Researcher: The target is ATP synthase subunit delta from a Planctomycetota bacterium: MLIEKIPALYGRALLEAADDAGVLDEVAEEVAFFGDLLAEDADLVLFVESPRIESSRKSDVFERTLRGKGTDIFVNFLLLLVDKGREGELRAVLEAFGTLHDEHIGLVRVEVVSSRSFKAENVENLSAAISASLGKEVVVNNKVDPEMLGGIIVRYEGMVADGSLKTALKELRSEMLSLKFESELVHEN

The starting nanobody, numbered sequentially along its chain, is: EVQLVESGGGLVQAGGSLRLSCAASGFTISDYFMYWYRQAPGKEREWVAAILTNGNTSYADSVKGRFTISRDNSKNTVYLQMNSLKPEDTAVYYCNVVRPVGVGLGPQYWGQGTQVTVSS

Modeller: All the structures and binding effects here are computed predictions, not measurements.

Researcher: The first variant changes the binder's serine 58 to tyrosine, valine 98 to isoleucine and leucine 105 to proline. On the target, Ser58 hydrogen-bonds to Asp60 and meets Glu63, Val98 grazes Asn76, and Leu105 rests on Asn76 and Leu80. Does the binder become less sticky?

Modeller: Yes, far less sticky in the prediction, with no reliable pose. Tyrosine might crowd Asp60 or proline distort CDR3, but the mutations can't be separated. The starting design stays.

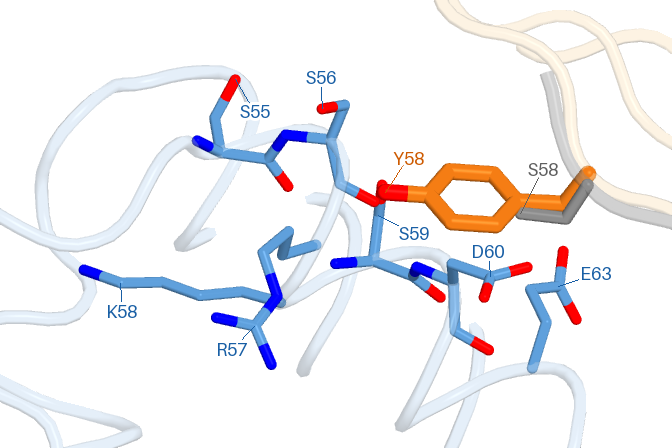
Serine 58 to tyrosine, overlaid on the earlier pose near target Asp60 and Glu63, with the old side chain gray, the new orange and target residues blue. Here and below, any dashes link polar atoms that lie close in one sampled model; only those that persist from model to model count as bonds in the text.

Researcher: Val103 in CDR3 touches target Leu9 and Tyr10. After valine 103 to proline, is binding more or less avid?

Modeller: More avid, the prediction suggests, so proline is carried forward. It lies against target Tyr10 and Ala13, and its ring may steady the loop while preserving a nonpolar contact.

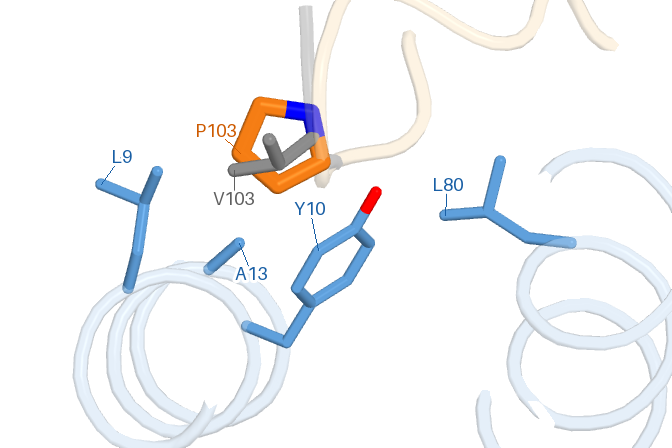
Valine 103 to proline, with target Leu9, Tyr10 and Ala13.

Researcher: Before I order proline 103 to isoleucine, at that same contact with target Tyr10 and Ala13, does it hurt binding?

Modeller: Yes, predicted binding suffers badly, and no dependable pose emerges. Since valine and proline both fit, isoleucine may be too long here. Proline stays.

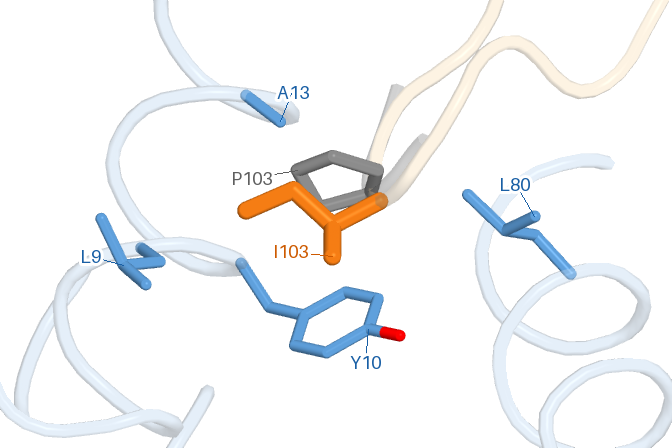
Proline 103 to isoleucine, with target Leu9, Tyr10 and Ala13.

Researcher: Rate threonine 53 to asparagine, proline 100 to valine and proline 103 to valine together. Thr53 hydrogen-bonds to target Asp83, Pro100 touches Leu80, and Pro103 touches Tyr10 and Ala13.

Modeller: Most likely beneficial, by the prediction, and this becomes the best design so far. Asn53 only brushes target Asp83, Val100 keeps Leu80, and Val103 regains Leu9 beside Tyr10. The binder's Asn54 now packs against Asp83, and its Asn56 adds hydrogen bonds to target Ser59 and the Ser55 backbone. CDR2 may sit better, though no single mutation can be credited.

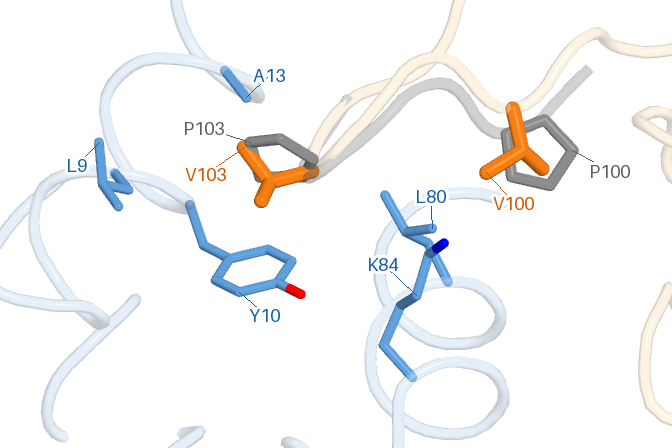
Proline 103 to valine and proline 100 to valine, with target Leu9, Tyr10 and Leu80.

Researcher: Tyr35 hydrogen-bonds to target Arg67 and Asn76, and Ser58 leans on Glu63. In the model, do tyrosine 35 to arginine and serine 58 to lysine tighten or loosen the complex?

Modeller: They loosen the modelled complex greatly, leaving its pose uncertain, so neither is kept. Arginine could repel target Arg67, and lysine may be too long despite the acidic residues nearby.

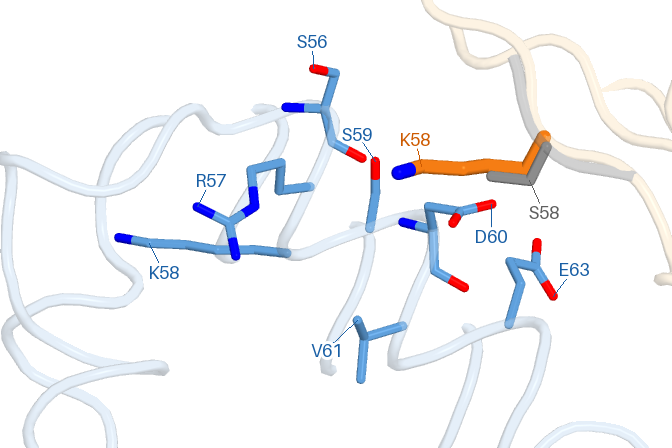
Serine 58 to lysine, overlaid on the earlier pose near target Asp60 and Glu63.

Researcher: Asn53 skims target Asp83, while Asn56 hydrogen-bonds to Ser55 and Ser59 and touches Ser56. With asparagine 53 to serine and asparagine 56 to threonine, is the binder less sticky?

Modeller: Yes, it is predicted to be less sticky, and both asparagines stay. Ser53 gains hydrogen bonds to target Asp83, and binder Lys64 forms a salt bridge with Asp60. But Thr56 merely touches Ser55 and Ser56, and binder Trp47 loses target Arg64. Asparagine's lost hydrogen bonds may outweigh the gains.

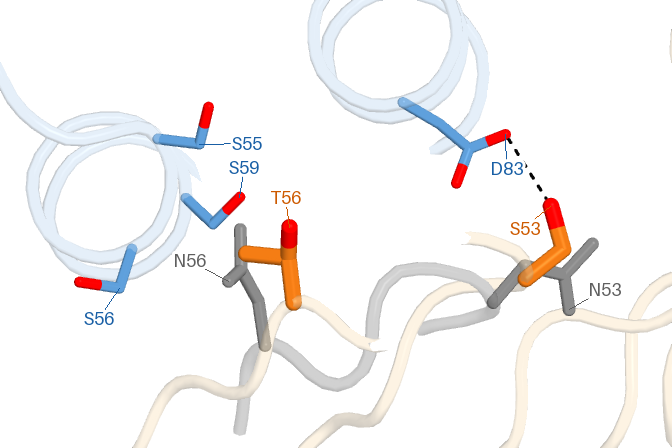
Asparagine 56 to threonine and asparagine 53 to serine, with target Ser55, Ser56, Ser59 and Asp83.

Researcher: Tyr59 hardly reaches target Asp60 and Arg64, while Leu105 covers Asn76, Phe77 and Leu80. After tyrosine 59 to histidine and leucine 105 to valine, is binding more or less avid?

Modeller: More avid, as computed, making this the best design so far. His59 remains peripheral, and Val105 keeps target Asn76 and Leu80 but loses Phe77. Binder Tyr35 gains a hydrogen bond to target Glu63, Ala50 meets that same glutamate, and Ser58 settles against Asp60. The smaller side chains may let the binder reseat itself, though either could be responsible.

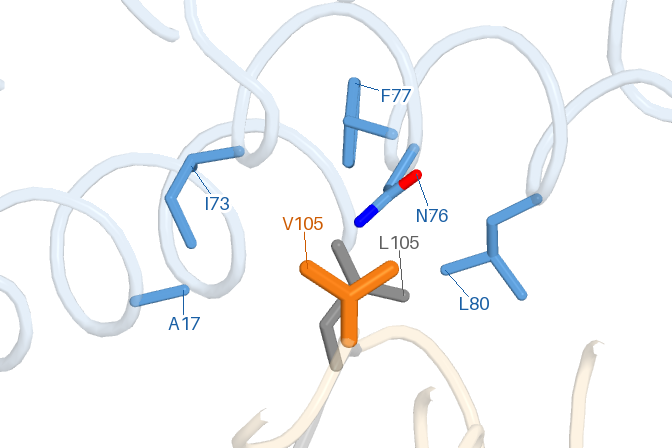
Leucine 105 to valine, with target Asn76, Phe77 and Leu80.

Researcher: Leu52 rests on target Leu79. Before leucine 52 to glutamine goes on the order sheet, does it hurt binding?

Modeller: No, it's predicted to be essentially neutral, and leucine stays. Glutamine still reaches target Leu79 and adds a hydrogen bond to Glu63, while binder Val100 loses Leu80. The gain and loss may cancel.

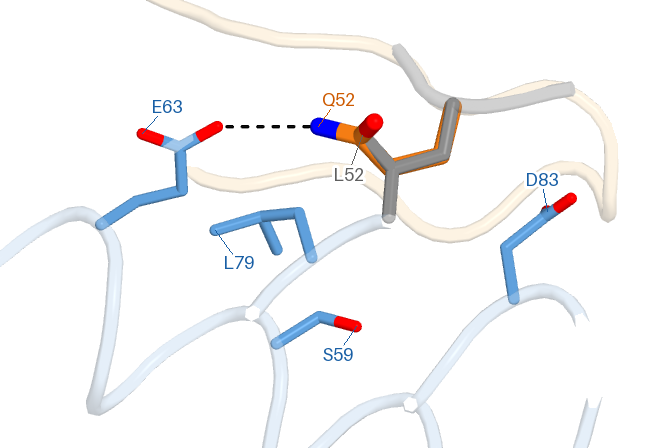
Leucine 52 to glutamine, with target Glu63 and Leu79.

Researcher: Rate leucine 52 to alanine, at the same contact with target Leu79.

Modeller: Most likely very harmful: the prediction finds no convincing pose, so leucine stays. Alanine is probably too short to cover Leu79, which both leucine and glutamine reach.

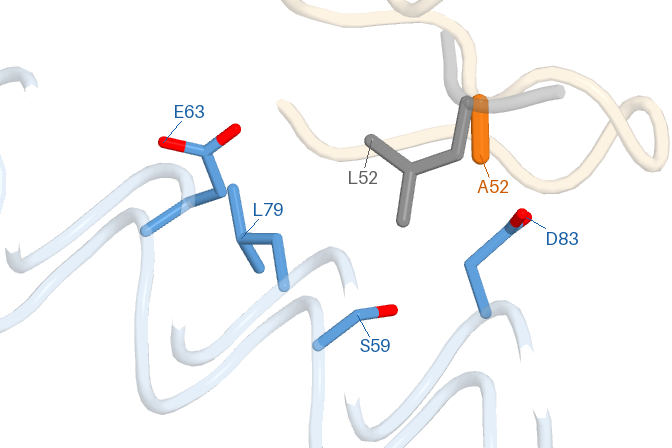
Leucine 52 to alanine, overlaid on the earlier pose near target Glu63 and Leu79.

Researcher: Phe33 contacts target Leu79, Leu80 and Asp83, Asn56 bonds to Ser55 and Ser59, and Val98 touches Asn76. Do phenylalanine 33 to leucine, asparagine 56 to tryptophan and valine 98 to threonine tighten or loosen the complex?

Modeller: They loosen it sharply in the model, with no reliable placement, and all are dropped. Losing the aromatic ring or forcing tryptophan among the target's serines could each explain it.

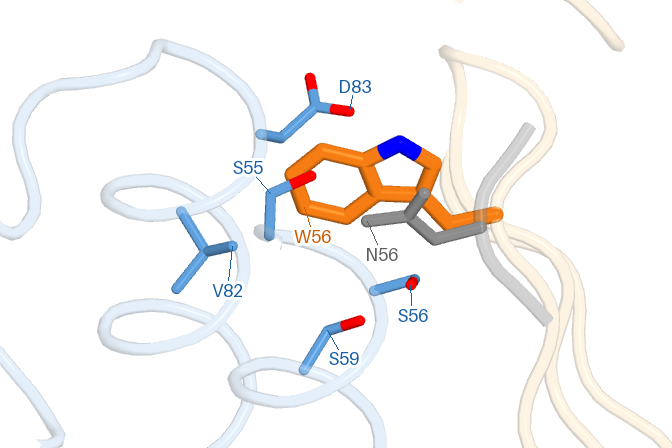
Asparagine 56 to tryptophan, overlaid on the earlier pose near target Ser55, Ser56 and Ser59.

Researcher: Tyr35 hydrogen-bonds to target Glu63, Arg67 and Asn76, Ser58 bonds to Asp60, and Val105 touches Asn76 and Leu80. With tyrosine 35 to leucine, serine 58 to aspartate and valine 105 to isoleucine, is the binder less sticky?

Modeller: Yes, predicted stickiness falls steeply and the pose is unresolved, so none is kept. Leucine can't make tyrosine's hydrogen bonds, and aspartate would face the like-charged Asp60 and Glu63 of the target. Both seem likelier causes than the conservative isoleucine.

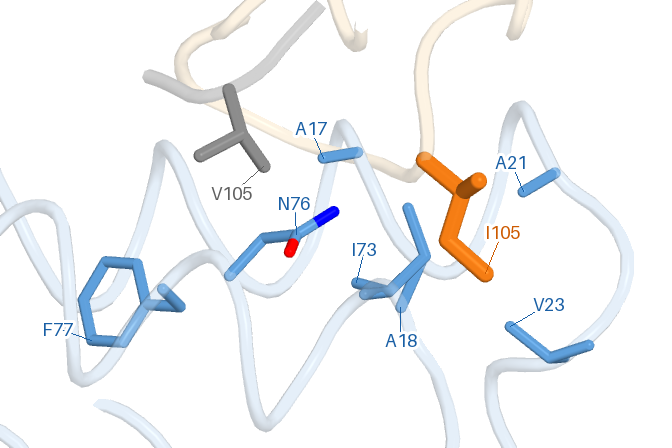
Valine 105 to isoleucine, overlaid on the earlier pose near target Ile73, Asn76 and Phe77.

Researcher: Gly102 just grazes target Leu80 and Lys84. After glycine 102 to leucine, is binding more or less avid?

Modeller: Less avid, the model suggests, so glycine stays. Leu102 makes a backbone hydrogen bond to target Tyr10, but binder Val100 loses Leu80 and Asn54 no longer packs against Asp83. The loop may need glycine's flexibility to position its neighbours.

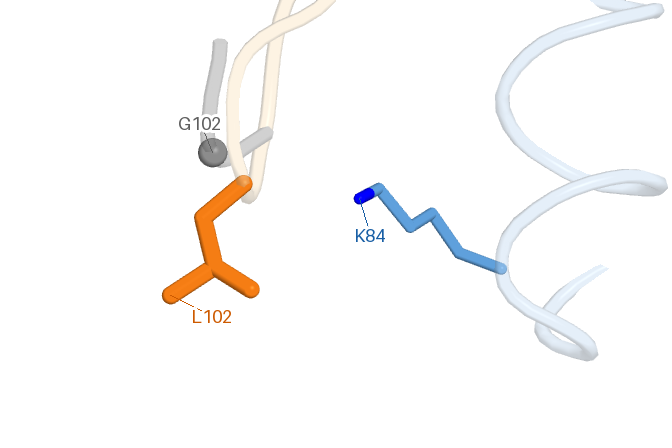
Glycine 102 to leucine, with target Lys84.

Researcher: Phe33 lies against target Leu79, Leu80 and Asp83, and Val98 against Asn76. Before I order phenylalanine 33 to valine with valine 98 to isoleucine, does the pair hurt binding?

Modeller: Yes, computed binding suffers heavily, without a trustworthy pose, and both are discarded. Valine could leave a gap over the target's leucines, or isoleucine could crowd Asn76.

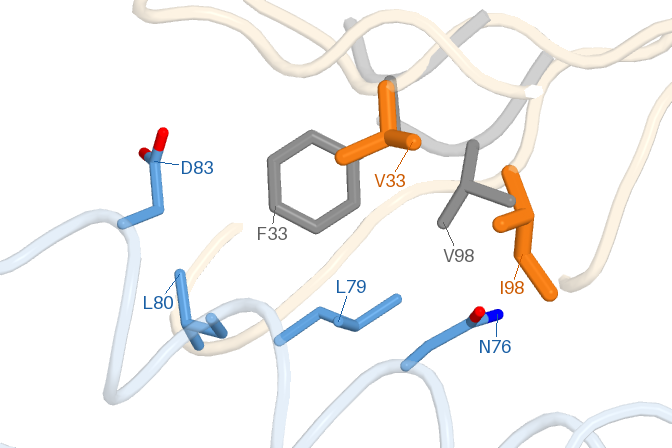
Phenylalanine 33 to valine and valine 98 to isoleucine, overlaid on the earlier pose near target Asn76, Leu79, Leu80 and Asp83.

Researcher: Val100 sits on target Leu80. Rate valine 100 to arginine.

Modeller: Very harmful, most likely, with no settled pose predicted. Valine stays. Compact, nonpolar proline and valine both suit Leu80, whereas arginine brings bulk and a positive charge that target Lys84 may repel.

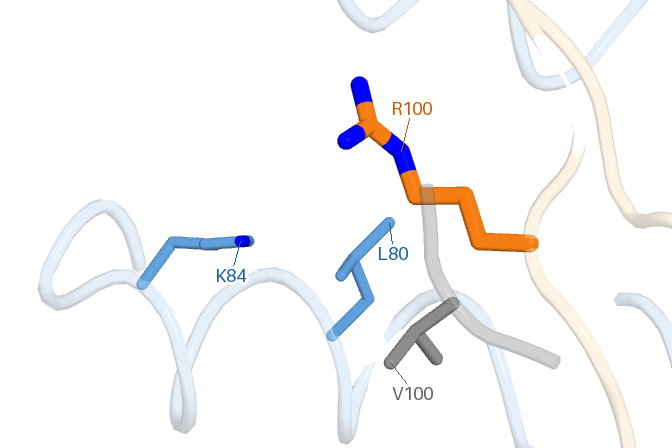
Valine 100 to arginine, overlaid on the earlier pose near target Leu80 and Lys84.

Researcher: Leu52 touches target Leu79, and Val103 touches Tyr10. Do leucine 52 to phenylalanine and valine 103 to aspartate tighten or loosen the modelled complex?

Modeller: They loosen it considerably in the prediction and are dropped. Phe52 spreads across target Ser59, Glu63 and Leu79, and Asp103 still meets Tyr10. However, binder Ala50 loses Glu63, and Asn56 loses its bond to Ser59. The ring may displace its neighbours, or the charge may be costly on a nonpolar patch.

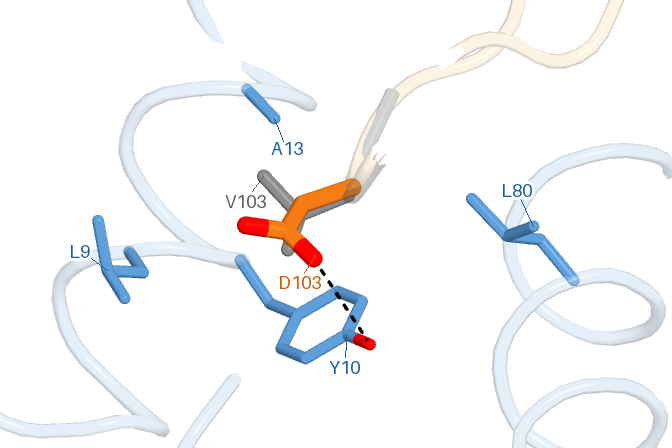
Valine 103 to aspartate, with target Leu9, Tyr10 and Ala13.

Researcher: Gln108 hydrogen-bonds to target Asp72. With glutamine 108 to serine, does the binder become less sticky?

Modeller: No, it's predicted to be about equally sticky, and glutamine stays. Serine makes no lasting contact with the target, so that bond probably adds little, perhaps because water can replace it.

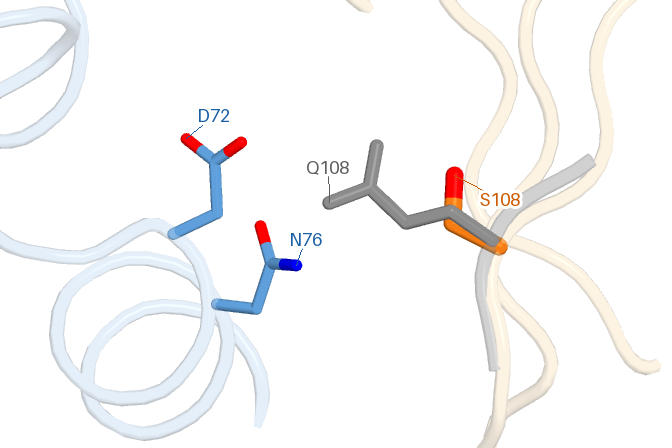
Glutamine 108 to serine, with target Asp72 and Asn76.

Researcher: After phenylalanine 33 to valine alone, at the contact with target Leu79, Leu80 and Asp83, is binding more or less avid?

Modeller: Far less avid, by the prediction, with no credible pose, so phenylalanine stays. This mutation is enough to account for the earlier result with isoleucine 98. The broad ring probably covers both target leucines in a way a smaller side chain cannot.

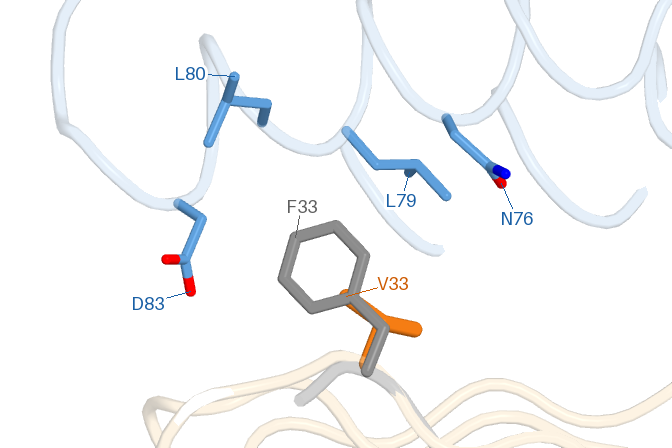
Phenylalanine 33 to valine, overlaid on the earlier pose near target Leu79, Leu80 and Asp83.

Researcher: Ser58 hydrogen-bonds to target Asp60 and nestles against Glu63. Before I order serine 58 to arginine, does it hurt binding?

Modeller: Yes, predicted binding suffers severely and no reliable pose remains, so serine stays. Opposite charges usually attract, but there may be too little room here. That fits the variants containing tyrosine, lysine or aspartate at this position, although they carried other mutations too.

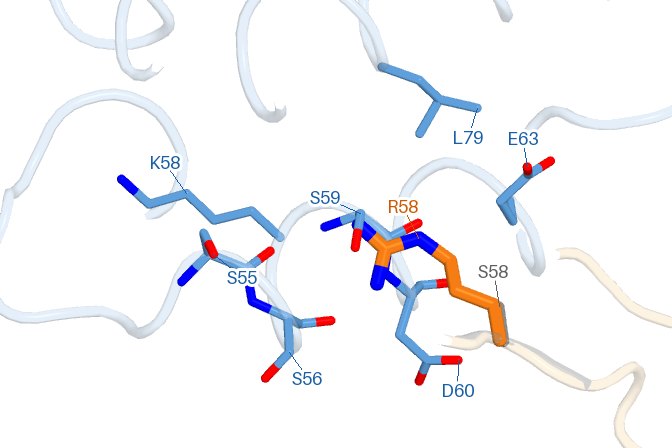
Serine 58 to arginine, overlaid on the earlier pose near target Asp60 and Glu63.

Researcher: Which design comes out best overall?

Modeller: The one carrying threonine 53 to asparagine, tyrosine 59 to histidine, proline 100 to valine and leucine 105 to valine. It is predicted to bind far better than the start, with a confidently modelled interface: EVQLVESGGGLVQAGGSLRLSCAASGFTISDYFMYWYRQAPGKEREWVAAILNNGNTSHADSVKGRFTISRDNSKNTVYLQMNSLKPEDTAVYYCNVVRVVGVGVGPQYWGQGTQVTVSS

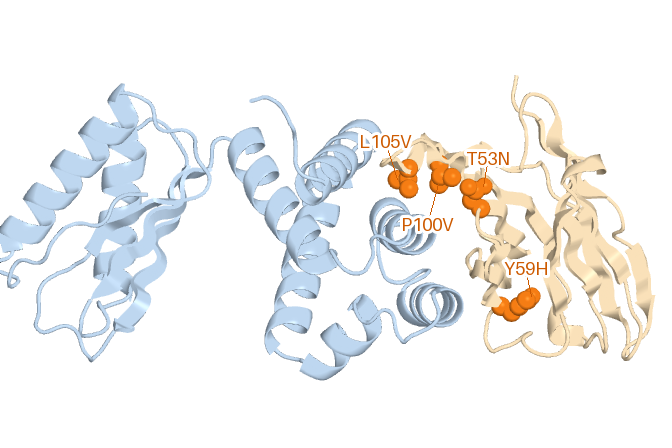
The final complex, with the target pale blue, the binder pale orange and side chains that differ from the start as orange spheres.

Researcher: What does this target want from a binder?

Modeller: The predictions favor nonpolar cover for the target's helical Leu79 and Leu80: aromatic Phe33, a side chain with leucine's or glutamine's reach at 52, and compact Val100 and Val105. They favor valine or proline at 103 against target Tyr10, with flexible Gly102 beside it.

On the polar surface, they favor a small Ser58 against target Asp60 and Glu63. They also support keeping Tyr35 bonded to target Glu63, Arg67 and Asn76, and Asn56 bonded to Ser55 and Ser59, though those two change only alongside other mutations. Binder Trp47, Asn54 and Asp61 make further contacts but are untested, while Gln108's hydrogen bond looks dispensable.

The predictions argue against shrinking 33 or 52, placing arginine at 58 or 100, and adding bulk at 102 or 103. A new hydrogen bond seems to offer little when it costs neighbouring contacts.